# Mutations in a minibinder against a PadR family regulator

The site on this PadR family transcriptional regulator from Eubacteriales poses a mixed chemical problem. Tyrosine rings lie among lysines and arginines, so a binder must cover aromatic surface while accommodating positive charge.

Target sequence: MAEEIKEKKCACKGGNLDRFIQPIILLILAEEADTGYGVFKKMGEFSMFRESRPDATGVYRYLRIMEQRELLEQFESREAENKYKMKYRITKEGRECLANWKVTLTAYADAISELVGRMEEKEAKGYQL

Starting binder, a helical design of 63 residues: MTEEEKEILSLLRELASLADDEDDAEVYRDMAADLRSAADEYGFEEVYEPYREIIERMKRRNQ

A model of the two together, with the target as the first chain:
């Protein structure tokens, strides 16, 4: 199936945030197990996704891939008599992956801060950007 | 169950049956399985918009 041509967003306008979906899913589920829809909803509460959130299909696809990689596991949660939800919870492997993400994201944040700082220094010295 | 919910479920099941591989089919089945409980918890009005947006996008891609 051909990709949708008009879904591209210019990176300079804040697109291309898919690389953060996995660590955010791990963070959400480290706090509380939830359904796929619940994860999708909580992702929208993160500031980076408020104006450009991933679609629900994409979130569900990430959840299945992460479960296949054993970072998450599914279980049936009994909500009431004869009422059940299928929820995800983070595994031990998922918690290790989240810890690795913290290290990686910290390094990335420091690199971004340096880049922005260099831009600001040029502007403060009167260089035209 | 509202007529809109029935329509959404029917479309998701159709997408699952037409999916190119089983992983995509399971995605649509998972979304369908969550719909009722999500609607009960958050209200159907809030829940159905993202489902409809995805279905409309898929309809345009399959033309």
């Amino acid at each position: 199936m051909a990709e949708e041509i008009k879904e591209k967003k210019c990176a300079c306008k804040g697109g291309n945030l898919d690389r953060f979906i996995q660590p955010i899913i791990l963070l959400i589920l480290a706090e509380e197990a939830d359904t796929g829809y619940g994860v999708f909803k909580k992702m929208g509460e993160f500031s980076m996704f408020r104006e450009s959130r991933p679609d629900a299909t994409g979130v569900y696809r990430y959840l299945r891939i992460m479960e296949q990689r054993e970072l998450l596991e599914q279980f049936e949660s009994r909500e009431a008599e004869n009422k059940y939800k299928m929820k995800y919870r983070i595994t031990k492997e998922g918690r290790e992956c989240l810890a690795n993400w913290k290290v990686t994201l910290t390094a990335y944040a420091d690199a971004i801060s340096e880049l922005v700082g260099r831009m600001e220094e040029k502007e403060a010295k009167g260089y035209q950007l | 169950m509202t007529e809109e919910e029935k329509e959404i479920l029917s479309l998701l099941r159709e997408l699952a049956s037409l999916a190119d591989d089983e992983d995509d089919a399971e995605v649509y089945r998972d979304m369908a399985a969550d719909l009722r409980s999500a609607a009960d918890e958050y209200g159907f009005e809030e829940v159905y918009e993202p489902y409809r947006e995805i279905i409309e996008r898929m309809k345009r891609r399959n033309q």

All complexes were modelled, and every outcome was computed from them rather than measured. Each variant was made from the best design so far and compared with it.

## D24H/S37A

In binder helix 2, D24 formed a salt bridge with target R61, and S37 lay against target K85. With D24H/S37A, the complex was predicted to form far less readily. A37 still met the lysine, but H24 had no stable partner. The lost charge pair may have been responsible, although neither mutation was tested alone.

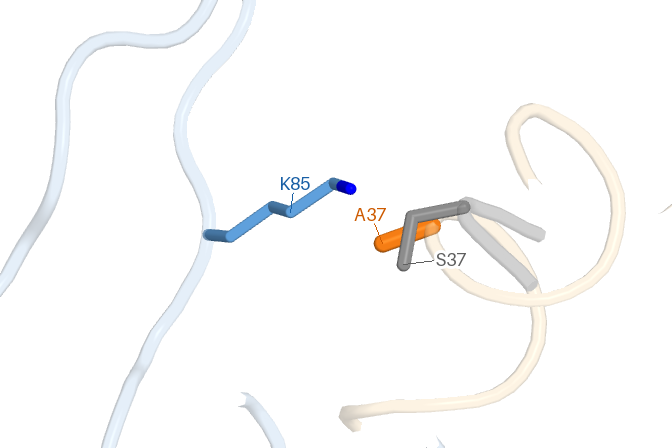
S37A beside target K85, with the old side chain gray, the new one orange and target residues blue. Throughout, dashed lines are the polar contacts of just the one model drawn; the discussion ignores those that don't recur across predictions.

## D24N/A38M

This variant replaced the same bridging aspartate and also A38, which rested on target Y37. Predicted binding was far worse than that of the starting design. No reliable complex emerged, so missing charge at position 24 could not be separated from possible crowding at 38.

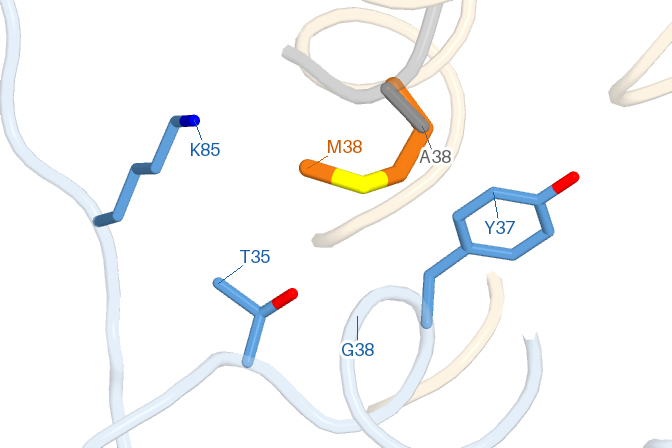
A38M with target T35, Y37, G38 and K85.

## E26I/D30F

Binder E26 lay along target R64, while D30 paired with that arginine and touched target Y60. With E26I/D30F, the binder was expected to bind about as well as before, and the pair was not kept. Both hydrophobic replacements packed against target R64, and binder D23 gained a salt bridge to it, perhaps compensating for the one removed.

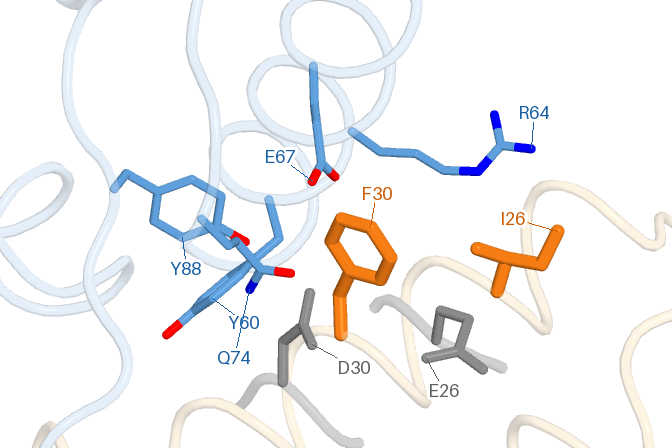
E26I/D30F with target Y60, R64, E67, Q74 and Y88.

## S37H

The binder serine beside target K85 was next changed alone. Judged against the starting design, S37H diminished predicted binding. Histidine kept that contact and hydrogen-bonded to the backbone of target Y84, but binder Y51 left target Y37. The larger side chain may have shifted the binder's seating.

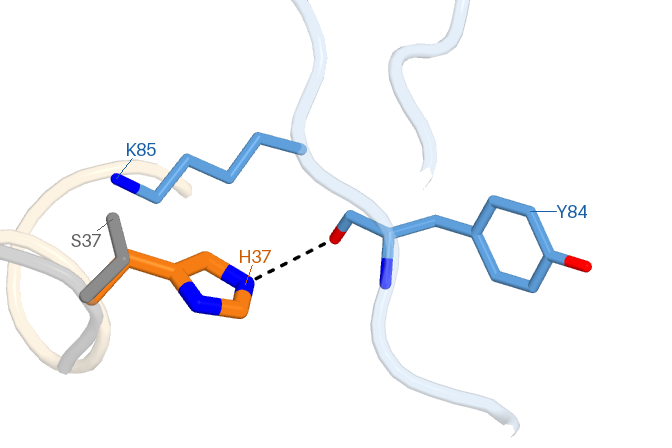
S37H with target Y84 and K85.

## Y42R

Binder Y42 packed against target Y37 and K41. Modelled binding after Y42R was greatly reduced. Arginine found no lasting contact, and binder A38 lost its hold on target Y37. Exchanging a ring for a positive charge near a lysine probably both weakened packing and introduced repulsion.

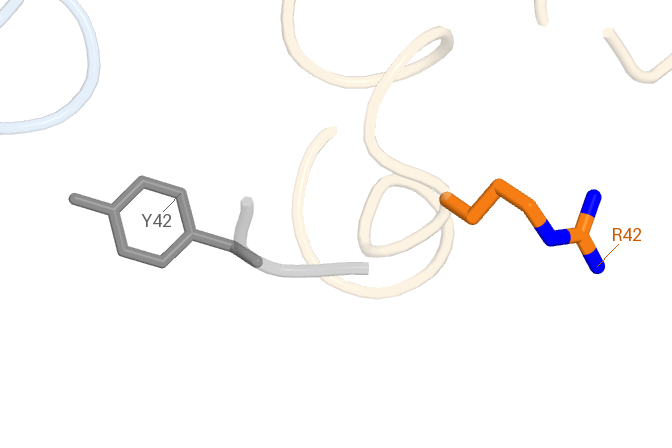
Y42R, with the old binder overlaid on the new pose and no target residue close enough to draw.

## D40E

D40, in binder helix 2, had no consistent contact with the target. After D40E, the predicted affinity was higher. Glutamate formed a salt bridge with target K83, presumably because its extra methylene brought the carboxylate within reach. This variant became the best design so far.

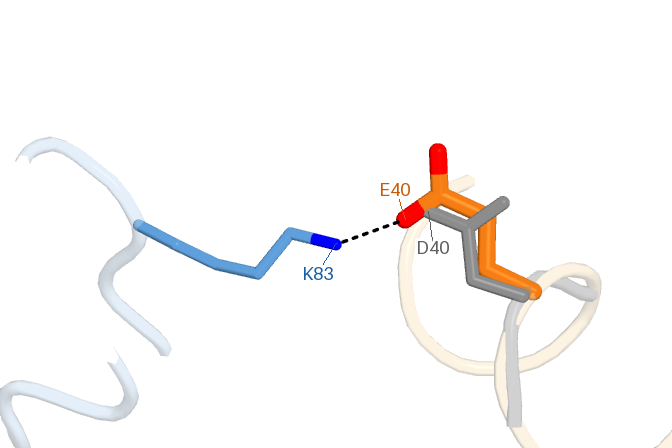
D40E with target K83.

## E41P

The neighbouring binder residue, E41, formed a salt bridge with target K85. With E41P, the complex was predicted to form much less readily. Proline only grazed the lysine. It removed the charge and, lacking a backbone amide hydrogen, may also have disturbed helix 2.

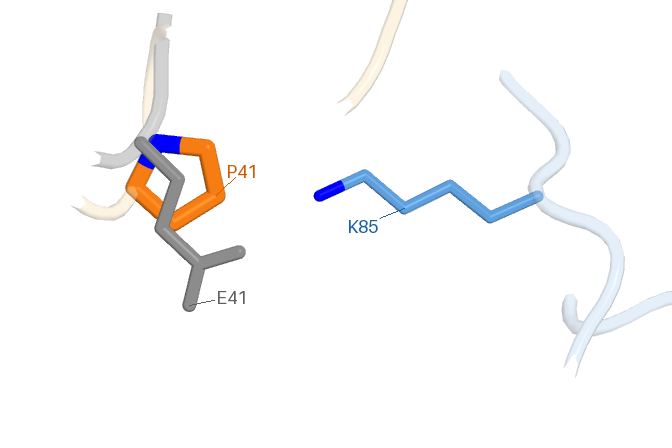
E41P with target K85.

## S37F

Phenylalanine replaced the binder serine that touched target K85. Computed binding was far worse than that of the best design so far. The ring reached target E79, Y84 and K85, so the added contact brought no benefit. As with histidine, bulk seemed poorly suited to this position.

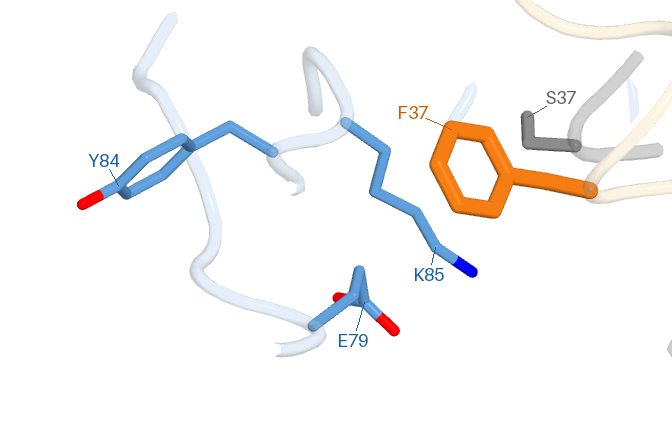
S37F with target E79, Y84 and K85.

## S37G

As for S37G, which removed the side chain facing target K85, the binder was predicted to bind worse. Glycine scarcely reached the lysine, and its flexibility may have loosened the helix. Together with the larger replacements, this suggested a preference for a small side chain over none.

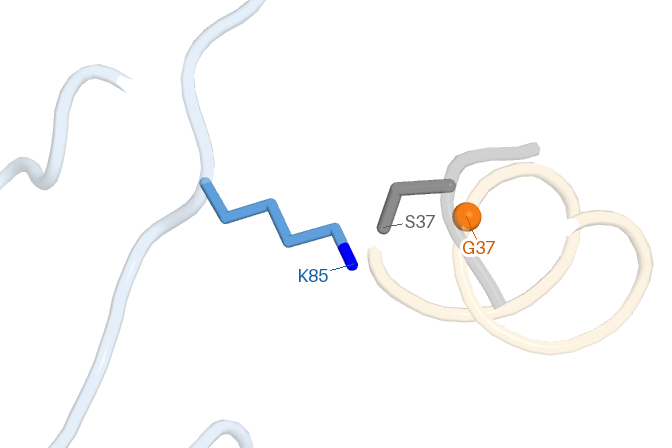
S37G with target K85.

## Y28F/D30I

Binder Y28 only brushed target T57, whereas D30 engaged target Y60 and R64. Against the best design so far, Y28F/D30I made no appreciable difference to predicted binding and was not retained. F28 stayed peripheral, and I30 kept the packing on target Y60. Binder D23 again paired with target R64, possibly offsetting the loss of the D30 bridge and of the hydrogen bonds from binder D34 to the target backbone.

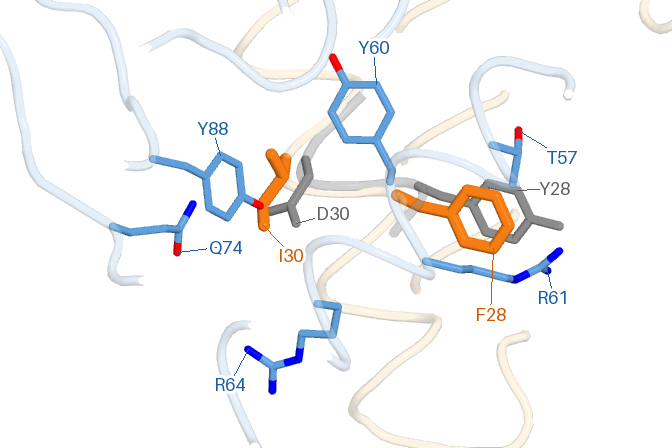
Y28F/D30I with target T57, Y60, R61, R64, Q74 and Y88.

## R57K

R57, in binder helix 3, formed a salt bridge with target D55. Modelled binding after R57K was improved. Lysine made no persistent contact with the target, so the contacts did not explain the gain. The mutation was carried forward with D40E.

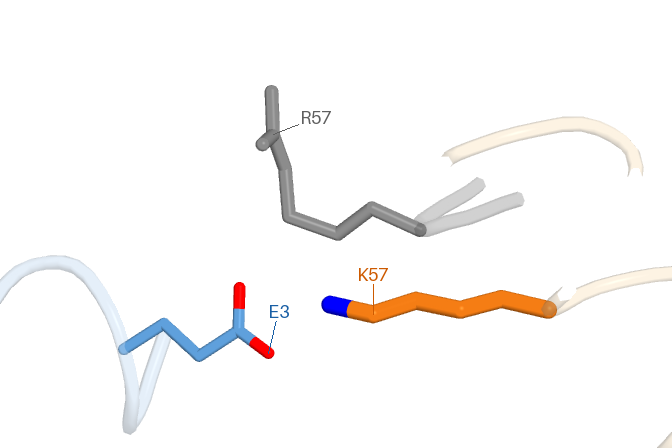
R57K near target E3, with the old binder overlaid on the new pose.

## D34N

Binder D34 hydrogen-bonded to the backbone of target G36 and Y37, and both packed against and hydrogen-bonded to target Y60. After D34N, the predicted affinity was much lower, and no dependable pose was found. Backbone amides at the start of a helix suit a carboxylate. Asparagine, similar in size but neutral, probably could not accept the same hydrogen bonds.

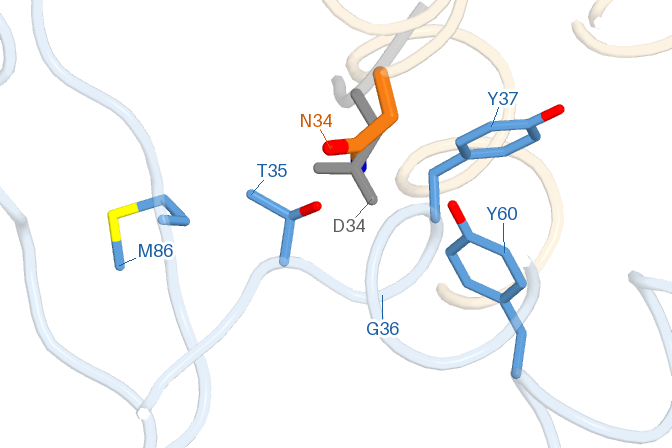
D34N with target T35, G36, Y37, Y60 and M86.

## M31I

Binder M31 lay across target T57 and Y60. With M31I, the complex was expected to form less readily. Isoleucine retained only the tyrosine contact, and binder D34 lost its bond to the backbone of target Y37. The shorter, branched side chain apparently filled this space less well.

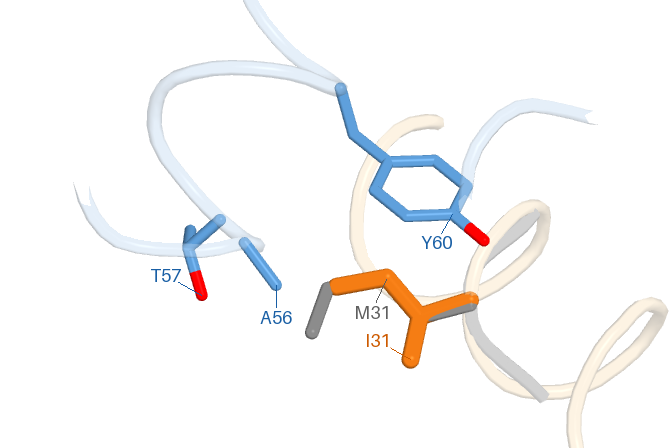
M31I with target A56, T57 and Y60.

## E41G

Glycine replaced the binder glutamate paired with target K85. Predicted binding was far poorer than that of the best design so far. G41 made no stable contact. Like proline, glycine both removes the charge and disfavours helices, so either effect could have contributed.

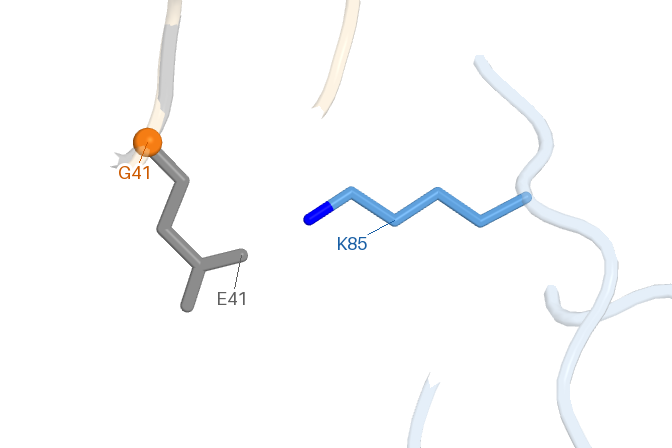
E41G with target K85.

## M31D

Aspartate replaced the binder methionine covering target T57 and Y60. The binder was predicted to bind far worse, and no credible complex was obtained. Burying a short, charged side chain against this uncharged patch was probably costly.

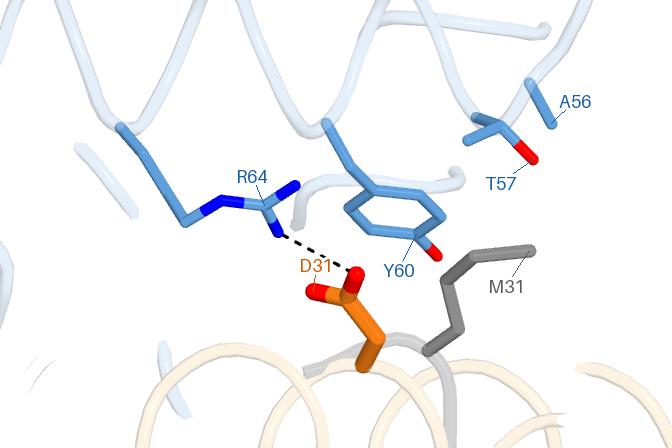
M31D with target A56, T57, Y60 and R64.

## M31F/P50D

Binder M31 contacted target T57 and Y60, while P50 in helix 3 had by this stage no steady partner. Judged against the best design so far, M31F/P50D improved predicted binding, and both mutations were kept. F31 extended the packing to target A56. D50 packed against and hydrogen-bonded to target Y37 and formed salt bridges with target K41 and R53, the latter also pairing with binder E53. Fuller packing and better charge matching were both plausible causes.

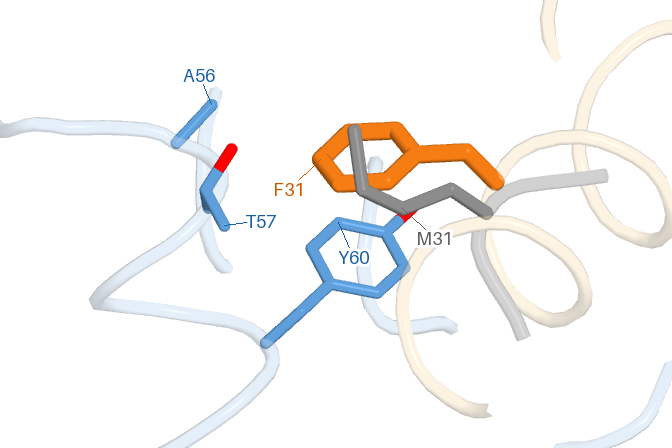
M31F with target A56, T57 and Y60.

## D50P

This variant kept binder F31 but restored proline in place of the aspartate engaging target Y37, K41 and R53. Computed binding after D50P was sharply reduced. Proline had no steady contact, and binder E26 and D30 lost their bridges to target R64. The reversal showed that D50 mattered in this background, probably through its polar network, but left any separate benefit of F31 unproven.

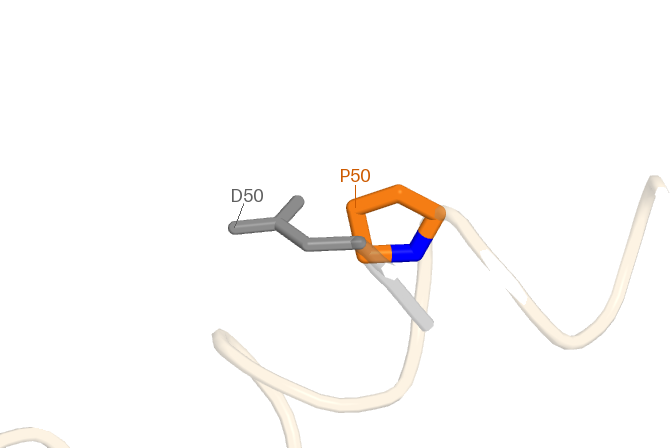
D50P, with the old binder overlaid on the new pose and no target residue close enough to draw.

## R61N

Binder R61, in helix 3, sat near the like charge of target R61. After R61N, the predicted affinity was about the same, and the arginine was retained. Asparagine made no lasting contact. Any repulsion it relieved was probably weak.

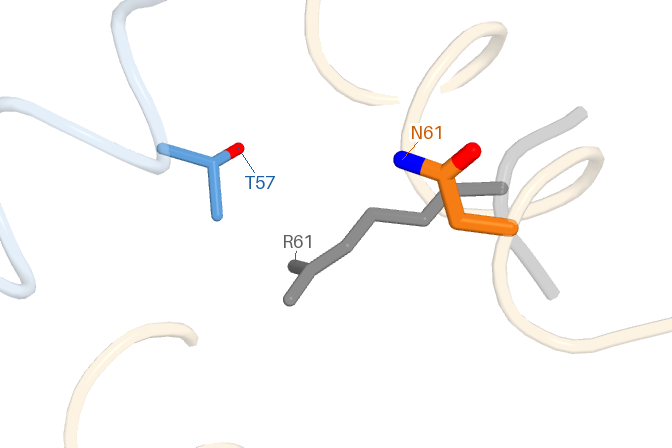
R61N with target T57.

## Y42Q

Glutamine replaced the binder tyrosine lying against target Y37 and K41. The complex was predicted to form far less readily. Q42 made only marginal contact with target Y37, and the bridges from binder E46 to target K41 and binder E53 to target R53 disappeared. Because neutral glutamine fared poorly, as arginine had, loss of the ring was the likely common cause.

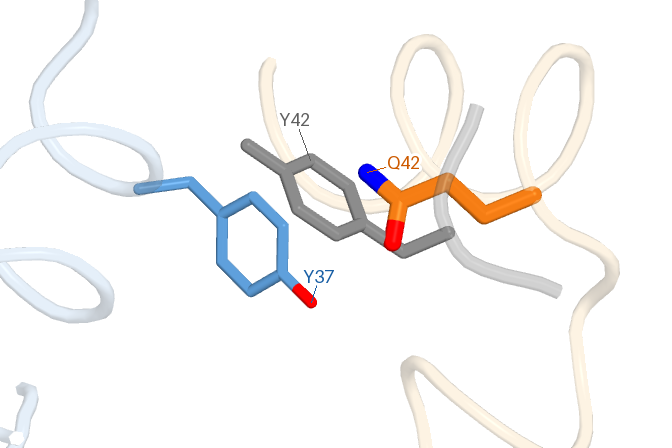
Y42Q near target Y37, with the old binder overlaid on the new pose.

## The final design

The best design overall carried M31F/D40E/P50D/R57K. It was predicted to bind far better than the starting design, with a confidently modelled interface.

Final sequence: MTEEEKEILSLLRELASLADDEDDAEVYRDFAADLRSAAEEYGFEEVYEDYREIIEKMKRRNQ

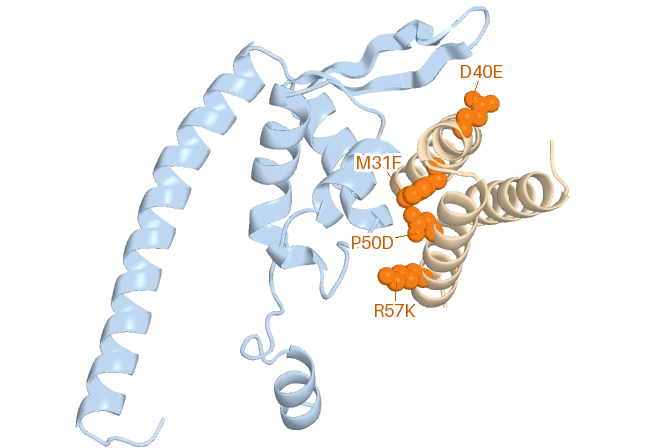
The final complex, with the target pale blue, the binder pale orange and side chains that differ from the start as orange spheres.

## What the predictions favoured at this site

The predictions favoured a packed centre around target Y37 and Y60, bordered by acidic side chains. The binder needed aspartate at 34 for the backbone of target G36 and Y37, a large hydrophobic residue such as methionine or phenylalanine at 31, and tyrosine at 42. Serine suited position 37.

Around that centre, binder E40 and E41 matched target K83 and K85, and binder D50 matched target K41 and R53. Binder D24 may also have mattered, but it was changed only in pairs. Positions 26, 28 and 30 tolerated the paired hydrophobic mutations tried, 61 accepted asparagine, and lysine was preferred at 57 for unclear reasons.

The changes to avoid in the binder were neutralising D34, placing a short branched or acidic residue at 31, removing the ring at 42, putting bulk or glycine at 37, introducing proline or glycine at 41, and returning proline to 50.